# Fitting a minibinder to a FLYWCH-type domain

An arginine rises from one of the target's strands, placing a positive charge beside a patch of leucines. The target is a FLYWCH-type domain-containing protein from Caenorhabditis, and the binder is a helical miniprotein of 91 residues. All structures and effects on binding here are computed, with none measured in the laboratory.

Target: MPKRVFKPIYAHEGFNLRTVQTLASGDELLHCTQRKTAVKCNALGRRAADGSISILKPHSGHSADDEVAMAKMARIEIKERAQSSGAAPKKILNEMKLKYGARPVTIAGSTSTLGRLISRQRDNKCRVADTVNEANFSKKKRSAKHKSNS

Starting binder: MSKKFEELKRLLKEMAKGMSKEEKAQVLDFIDIMYYMFKGSEGEEEEEEEALEELMEDMSPLVQRIAYALFRFRIKEKEDQMELKRIVRSA

Co-folded model of the target and the binder:
Amino acid sequence: MPKRVFKPIYAHEGFNLRTVQTLASGDELLHCTQRKTAVKCNALGRRAADGSISILKPHSGHSADDEVAMAKMARIEIKERAQSSGAAPKKILNEMKLKYGARPVTIAGSTSTLGRLISRQRDNKCRVADTVNEANFSKKKRSAKHKSNS
Amino acid sequence: MSKKFEELKRLLKEMAKGMSKEEKAQVLDFIDIMYYMFKGSEGEEEEEEEALEELMEDMSPLVQRIAYALFRFRIKEKEDQMELKRIVRSA
Repeated sequence: MPKRVFKPIYAHEGFNLRTVQTLASGDELLHCTQRKTAVKCNALGRRAADGSISILKPHSGHSADDEVAMAKMARIEIKERAQSSGAAPKKILNEMKLKYGARPVTIAGSTSTLGRLISRQRDNKCRVADTVNEANFSKKKRSAKHKSNS
Repeated sequence: MSKKFEELKRLLKEMAKGMSKEEKAQVLDFIDIMYYMFKGSEGEEEEEEEALEELMEDMSPLVQRIAYALFRFRIKEKEDQMELKRIVRSA
């Protein structure tokens, strides 16, 4: 059984929005990614086919922050680049710094954290199969085997 | 109450008979938008009305009448959303 389809996330005016439903028109309805966090933002957006986003319910409980919104996008693209190419982790991270800026990439994670993210995306057998604390599982020669622990 | 819902269903059934394919698609979208607008925490009335005005700009007078009725109903339950969409699709 095939691949899970993950809902897209977008950056808009210093916020991040996630698709929650595709409309009959093909437009997408979006929720703020902070809806289910302690912020409990109730923003609702609509994304048209040309990629434009309109806001139907405004964001609340948090302020716009372009660098944080771009950090989320950088992290997503790092995963995509990891899966679509064999480029060295350092090369991917340098390209992301050029595209999104050094600050958004730093917000997305430390170099070591992002390097592990890249490795994990490439190890499709990443079922991190270890019931022990994750902090100690950085050094297996083989792919992590445990889906829920990586 | 269910009385208001039954009246809305009857109205929608009658009016959908006169709708084009494009108009039906607009109503289906609008039902979904209303569900997501109202299923969570209450929003501010002025903001909801502003959003409604923007949504209705591209609608025919017929679709606008239905949109307003749907807006006033404040769809909050998934079951109501699904039933209203079934009515539009089957007309």

Every swap is in the binder. Each mutant is built on, and compared with, the template, meaning the best design so far.

## Helix 3

Problem: What happens on changing glutamate 48 to aspartate and glutamate 54 to lysine?

Solution: Predicted affinity increases, and this mutant becomes the template. Neither glutamate had a steady partner. Now Asp48 forms a salt bridge with target Lys57, while Lys54 hydrogen-bonds to the backbone of target Ile55. Either could help, and contacts also shift along helix 2.

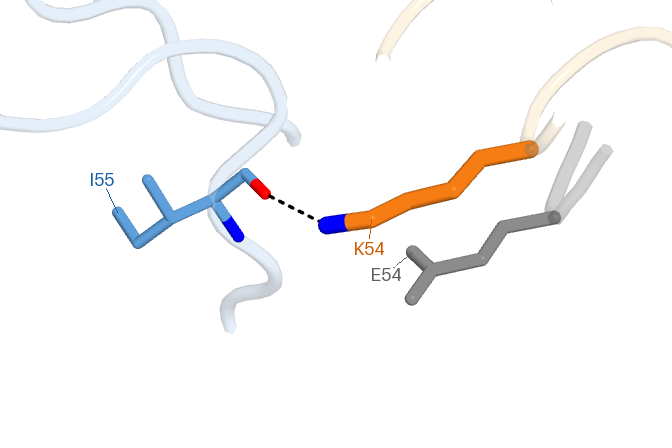
Glutamate 54 to lysine near target Ile55, with the old side chain gray, the new one orange and target residues blue. Throughout, dashed lines are the polar contacts of just the one model drawn; the discussion ignores those that don't recur across predictions.

## Helix 2 and the target's strands

Problem: How does the template respond to aspartate 29 to proline with lysine 78 to leucine?

Solution: The mutant ranks far worse and has no reliable pose. Asp29 had paired with target Arg46, rested against Leu23, and hydrogen-bonded to Ser25 and the Ala24–Ser25 backbone. Proline cannot reproduce those polar contacts and may distort the helix. Binder Lys78 had only grazed target Gln21.

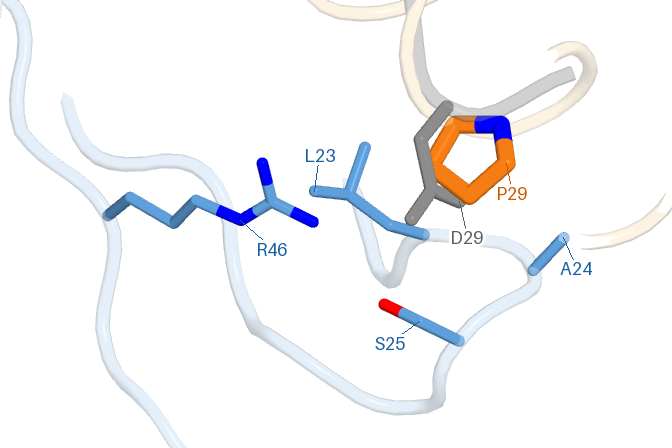
Aspartate 29 to proline, overlaid on the template's pose near target Leu23, Ala24, Ser25 and Arg46.

Problem: What about aspartate 29 to leucine with tyrosine 36 to glycine?

Solution: The modelled interface deteriorates sharply, leaving the binder's placement uncertain. Leucine lacks aspartate's charge and hydrogen-bond acceptors. Glycine removes the ring that lay against target Val20, Gln21, Leu29 and His31. Either loss could be responsible.

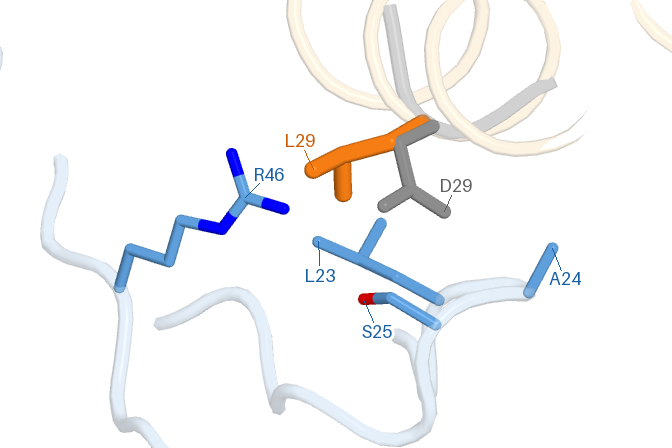
Aspartate 29 to leucine, superimposed on the template's pose by target Leu23, Ala24, Ser25 and Arg46.

Problem: What follows from tyrosine 36 to glutamine and glutamate 47 to aspartate?

Solution: Predicted affinity decreases, so the template stays. Gln36 hydrogen-bonds to target Gln21 and His31 and touches Leu29 and Leu44, but loses tyrosine's contact with Val20. Position 47 still meets target Pro58. Losing the ring may matter, though neither swap is tested alone.

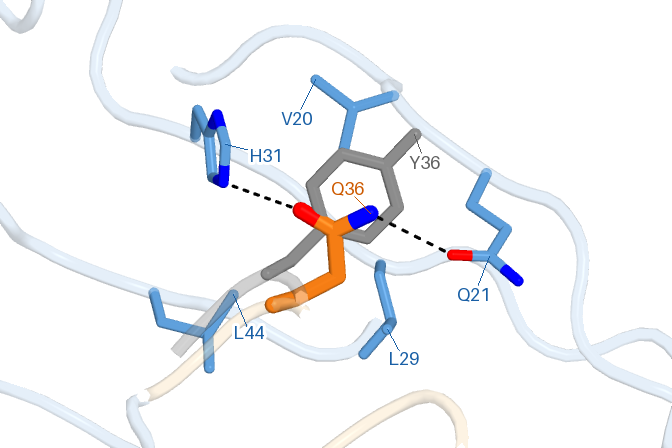
Tyrosine 36 to glutamine among target Val20, Gln21, Leu29, His31 and Leu44.

Problem: How do alanine 25 to isoleucine and glutamate 42 to proline fare?

Solution: The modelled interface improves, and both swaps are carried forward. Alanine hardly reached target Ala24, whereas the larger Ile25 lies against Ala24 and Ser25, plausibly burying more surface. Position 42 only brushes the target before and after, although proline could stiffen its loop.

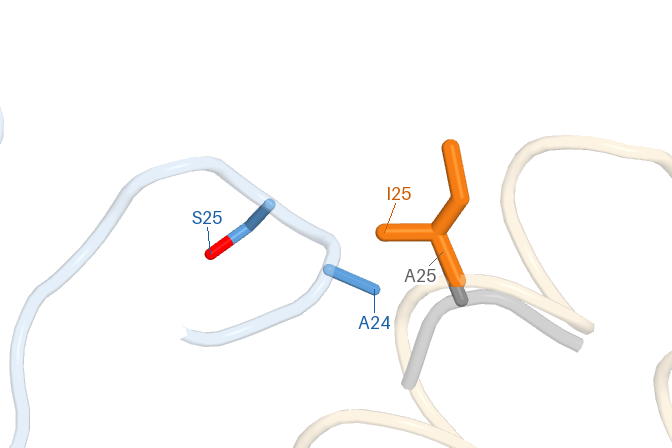
Alanine 25 to isoleucine beside target Ala24 and Ser25.

Problem: What if tyrosine 36 to glutamine is paired with leucine 55 to asparagine?

Solution: Predicted affinity is essentially unchanged, and neither swap is kept. Gln36 again trades contact with target Val20 for hydrogen bonds to Gln21 and His31. Asn55, like leucine, touches target Leu56. The ring is therefore dispensable in this setting, so it cannot simply be blamed for the earlier decline.

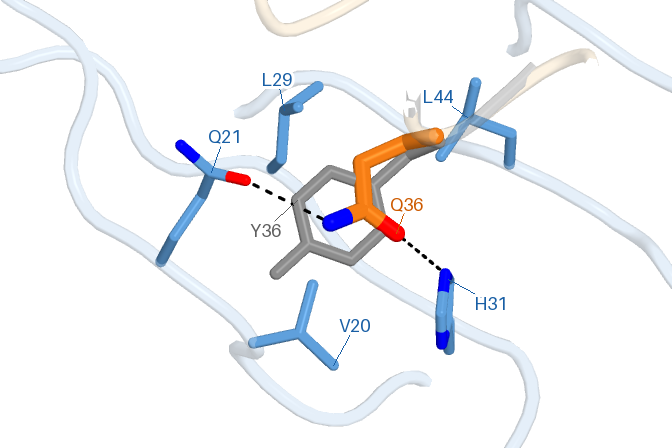
Tyrosine 36 to glutamine, shown with target Val20, Gln21, Leu29, His31 and Leu44.

## Helices 3 and 1

Problem: What comes of alanine 51 to aspartate with leucine 55 to methionine?

Solution: The mutant ranks about level and is set aside. Position 51 remains at the fringe of target Leu56, and Met55 takes over leucine's contact with that residue. Since asparagine also fit, position 55 appears permissive.

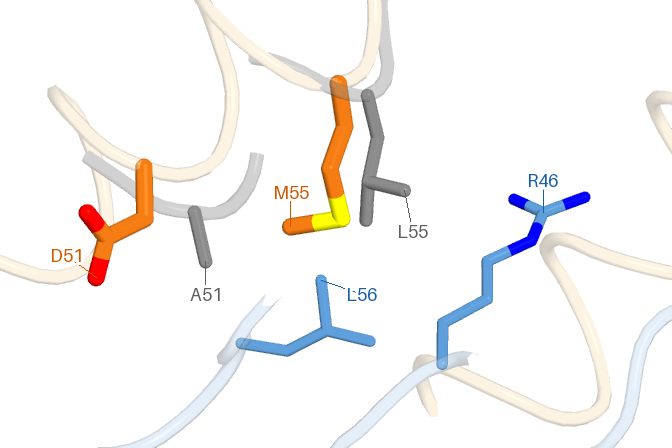
Leucine 55 to methionine and alanine 51 to aspartate near target Arg46 and Leu56.

Problem: What is the effect of glutamate 6 to arginine and lysine 17 to arginine?

Solution: The ranking hardly moves, and the template stands. Neither helix 1 position has a lasting target contact before or after, which probably explains why even a charge reversal makes little difference.

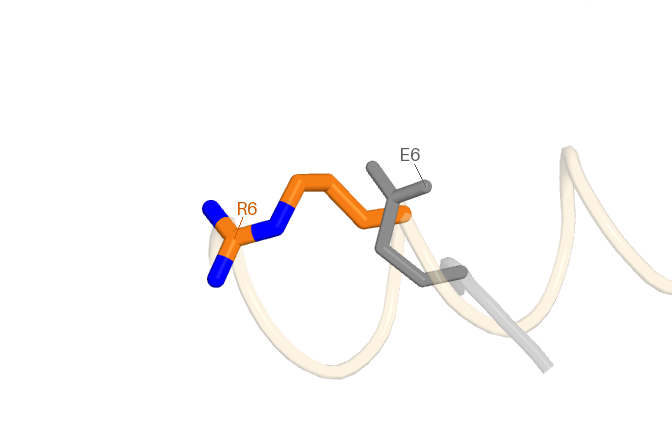
Glutamate 6 to arginine, with no target residue near enough to draw.

## The face of helix 2

Problem: How does the design take aspartate 29 to glutamine and methionine 37 to glutamate?

Solution: Predicted affinity decreases steeply, and no dependable pose emerges. Glutamine can hydrogen-bond, but it is longer than aspartate and offers target Arg46 no opposite charge. Glu37 meanwhile replaces a nonpolar side chain that lay along target Lys57, so the cause may be shared.

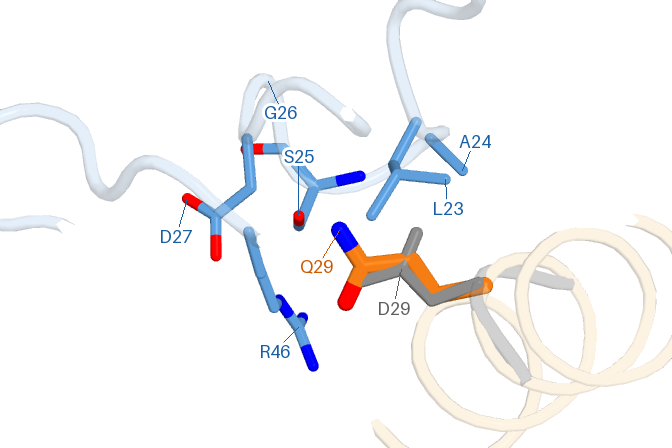
Aspartate 29 to glutamine, placed on the template's pose beside target residues Leu23 to Asp27 and Arg46.

Problem: Where do aspartate 29 to lysine and isoleucine 33 to serine lead?

Solution: This mutant ranks far worse, with its docking unresolved. In the template's pose, lysine would bring positive charge near target Arg46. Small, polar serine would also give up much of isoleucine's hydrophobic contact with target Leu23 and Leu29.

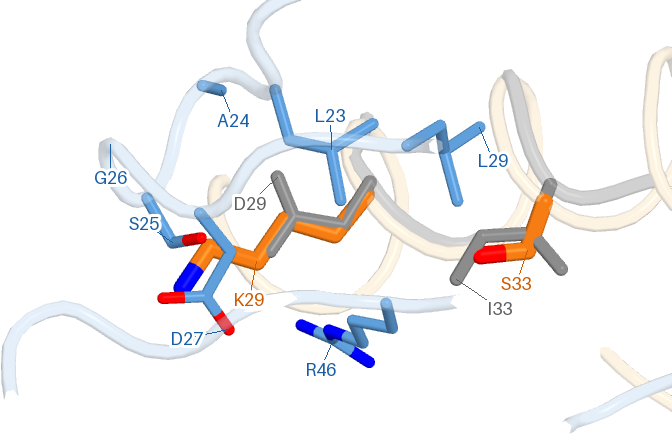
Aspartate 29 to lysine and isoleucine 33 to serine, laid onto the template's pose near target Leu23, Ser25, Leu29 and Arg46.

Problem: And aspartate 29 to arginine with alanine 51 to valine?

Solution: The modelled interface deteriorates badly, again without a trustworthy pose. Ala51 scarcely touched target Leu56, so suspicion falls on Arg29. It is bulky and positive where a compact acid had met the target's Ala24–Ser25 loop and Arg46.

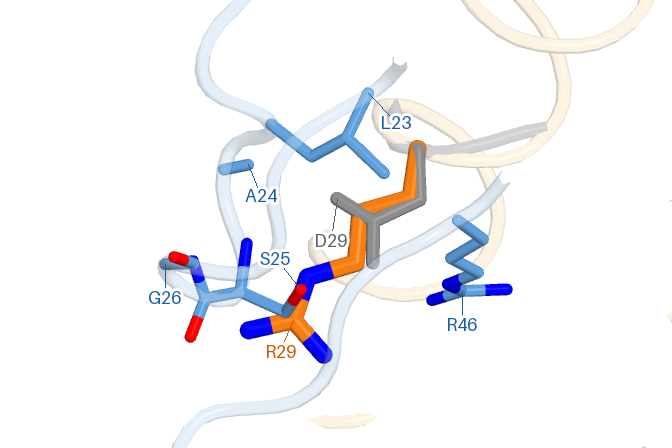
Aspartate 29 to arginine, overlaid on the template's pose by target residues Leu23 to Gly26 and Arg46.

Problem: What results from methionine 37 to tryptophan and lysine 85 to arginine?

Solution: Predicted affinity holds steady, and the template is retained. Trp37 extends methionine's contact with target Lys57 to Leu44 and Leu56, while position 85 stays marginal. Binder Ile33 shifts from target Leu23 to Leu56, and binder Glu47 leaves Pro58, so gains and losses may cancel.

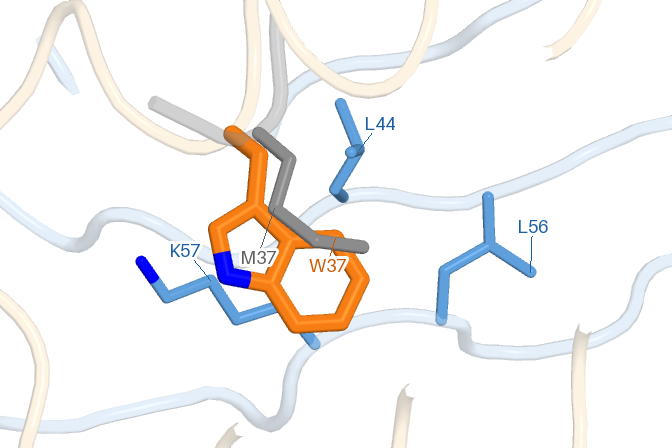
Methionine 37 to tryptophan beside target Leu44, Leu56 and Lys57.

Problem: How do aspartate 32 to glutamate and proline 42 to glutamate compare with the template?

Solution: They rank about the same and are not adopted. Glu32 keeps its contact with target Gln21 and Leu23 and adds a hydrogen bond to Gln21. Position 42 remains peripheral. Undoing the proline without apparent cost hints that Ile25 supplied the earlier gain, though Glu32 could mask a loss.

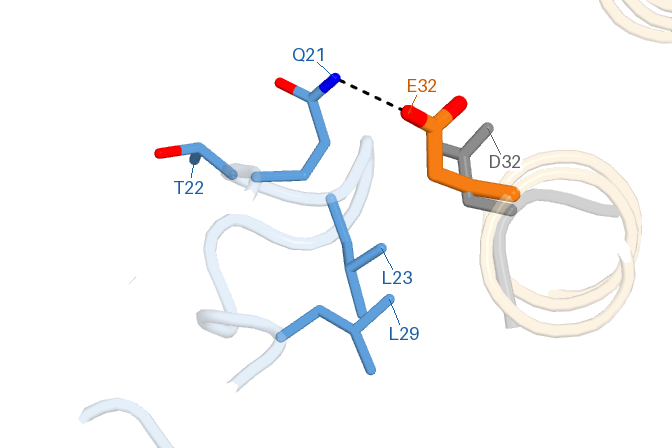
Aspartate 32 to glutamate near target Gln21, Thr22, Leu23 and Leu29.

## The binder's loop and its flanking helices

Problem: What do serine 41 to tyrosine and leucine 52 to alanine do?

Solution: Predicted affinity increases, making this the new template. Serine only skimmed the target, but Tyr41 lies against target Arg35, Lys40 and Asn42, hydrogen-bonding to the Arg35 backbone and, through its own backbone, to Asn42. Binder Glu44 now engages Asn42 too. Position 52 has no steady contact either way, so the tyrosine is the likelier contributor.

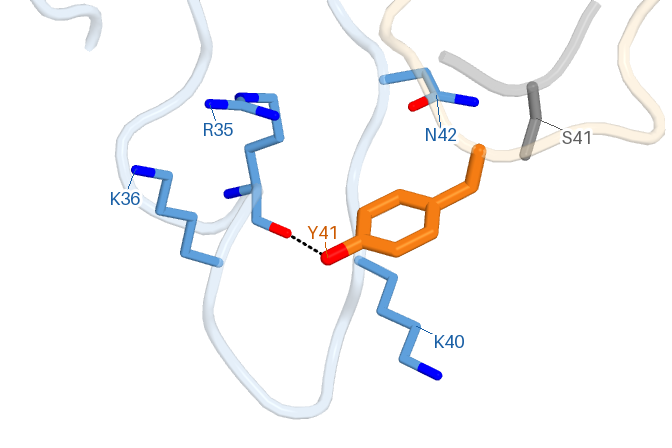
Serine 41 to tyrosine among target Arg35, Lys36, Lys40 and Asn42.

Problem: What happens with aspartate 29 to tyrosine and aspartate 48 to glutamine?

Solution: The mutant ranks far worse, and its position cannot be predicted with confidence. The swaps remove the acids that paired with target Arg46 and Lys57. A tyrosine ring also seems ill suited to aspartate's place against the target backbone.

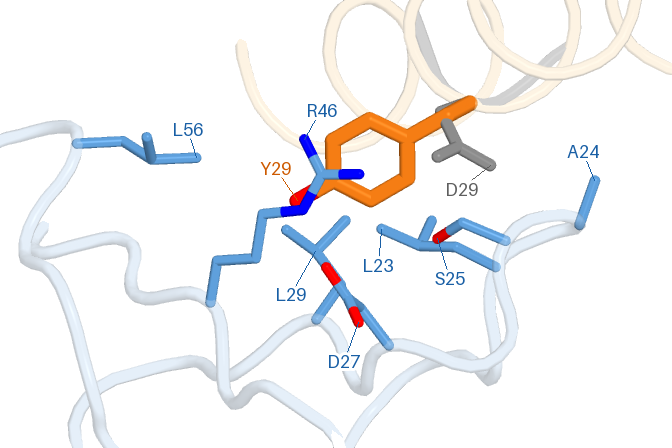
Aspartate 29 to tyrosine, set on the template's pose near target Leu23, Ala24, Ser25 and Arg46.

Problem: What is the outcome of leucine 28 to isoleucine with aspartate 48 to glutamate?

Solution: The modelled interface deteriorates, and both swaps are dropped. Position 28 still touches target Ala24, but Glu48 loses the salt bridge to Lys57. Glutamate lacked that bridge in the starting design too, suggesting that side-chain length matters here as well as charge.

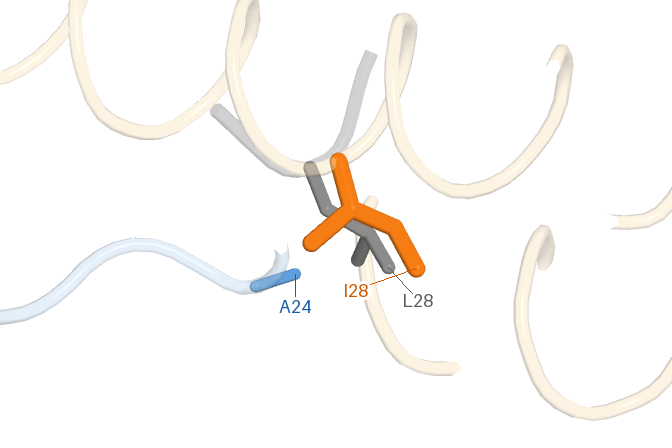
Leucine 28 to isoleucine beside target Ala24.

Problem: How does the template handle tyrosine 41 to serine and glutamate 44 to aspartate?

Solution: Predicted affinity decreases, and the template stays. Ser41 hydrogen-bonds to target Asn42 but no longer reaches Arg35 or Lys40. Glu44 had bonded to target Asn42 and Ser60 and paired with Lys57, whereas Asp44 has no steady partner. Both replacements may be too short.

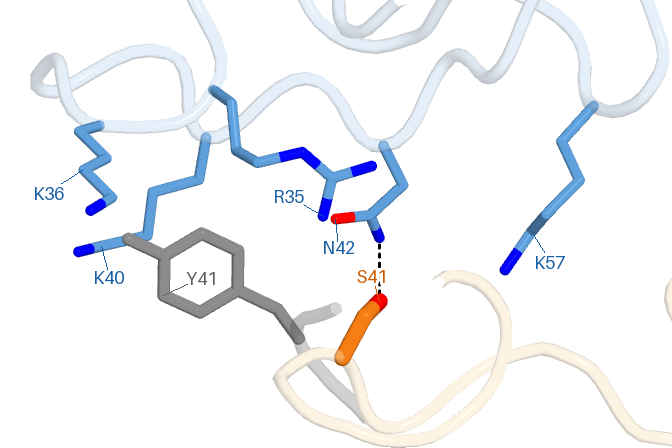
Tyrosine 41 to serine near target Arg35, Lys36, Lys40, Asn42 and Lys57.

Problem: What follows from isoleucine 25 to valine and alanine 51 to isoleucine?

Solution: The mutant ranks worse and is discarded. Val25 still meets target Ala24 and Ser25, and position 51 remains marginal, so local contacts do not explain the decline. Farther away, the hydrogen bonds from binder Tyr41 to target Arg35 and from binder Glu44 to target Asn42 disappear.

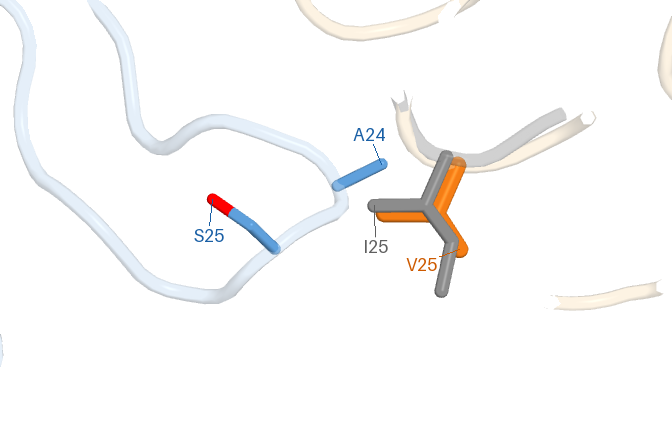
Isoleucine 25 to valine beside target Ala24 and Ser25.

## The whole interface

The best design is the template established by serine 41 to tyrosine and leucine 52 to alanine. It also carries Ile25, Pro42, Asp48 and Lys54. It ranks far better than the start, and its interface is predicted with confidence.

Final binder: MSKKFEELKRLLKEMAKGMSKEEKIQVLDFIDIMYYMFKGYPGEEEEDEEAAEKLMEDMSPLVQRIAYALFRFRIKEKEDQMELKRIVRSA

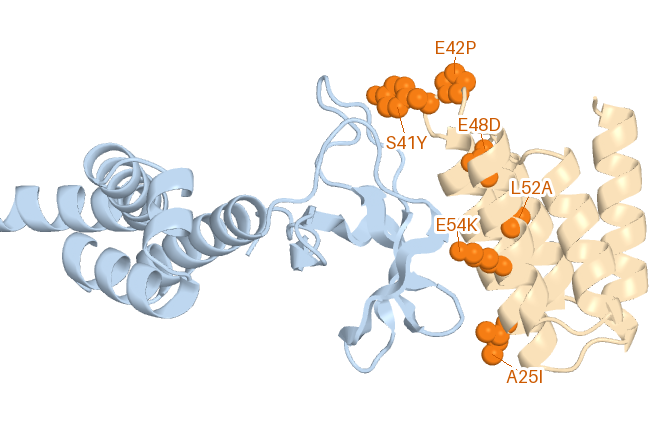
The final complex, with the target pale blue, the binder pale orange and side chains that differ from the start as orange spheres.

Above all, the predictions favor aspartate at binder position 29, facing target Arg46 and the Ala24–Ser25 loop. Every mutant replacing it ranks far worse, although each carries a second swap. Nearby, they favor isoleucine at 25 against that loop, and a hydrophobic residue at 33 against the target's leucines. Binder Tyr36 covers target Val20, Gln21, Leu29 and His31, though glutamine can substitute in one setting.

At the other end, the favored binder has tyrosine at 41 reaching target Arg35, Lys40 and Asn42, with glutamate at 44 and aspartate at 48 pairing with target Lys57. Binder positions 32, 37 and 55 appear more tolerant, and extra contacts at 32 or 37 bring no predicted gain. The modelled results argue against losing the acid at 29, shortening the side chains at 41 and 44 together, or lengthening the acid at 48.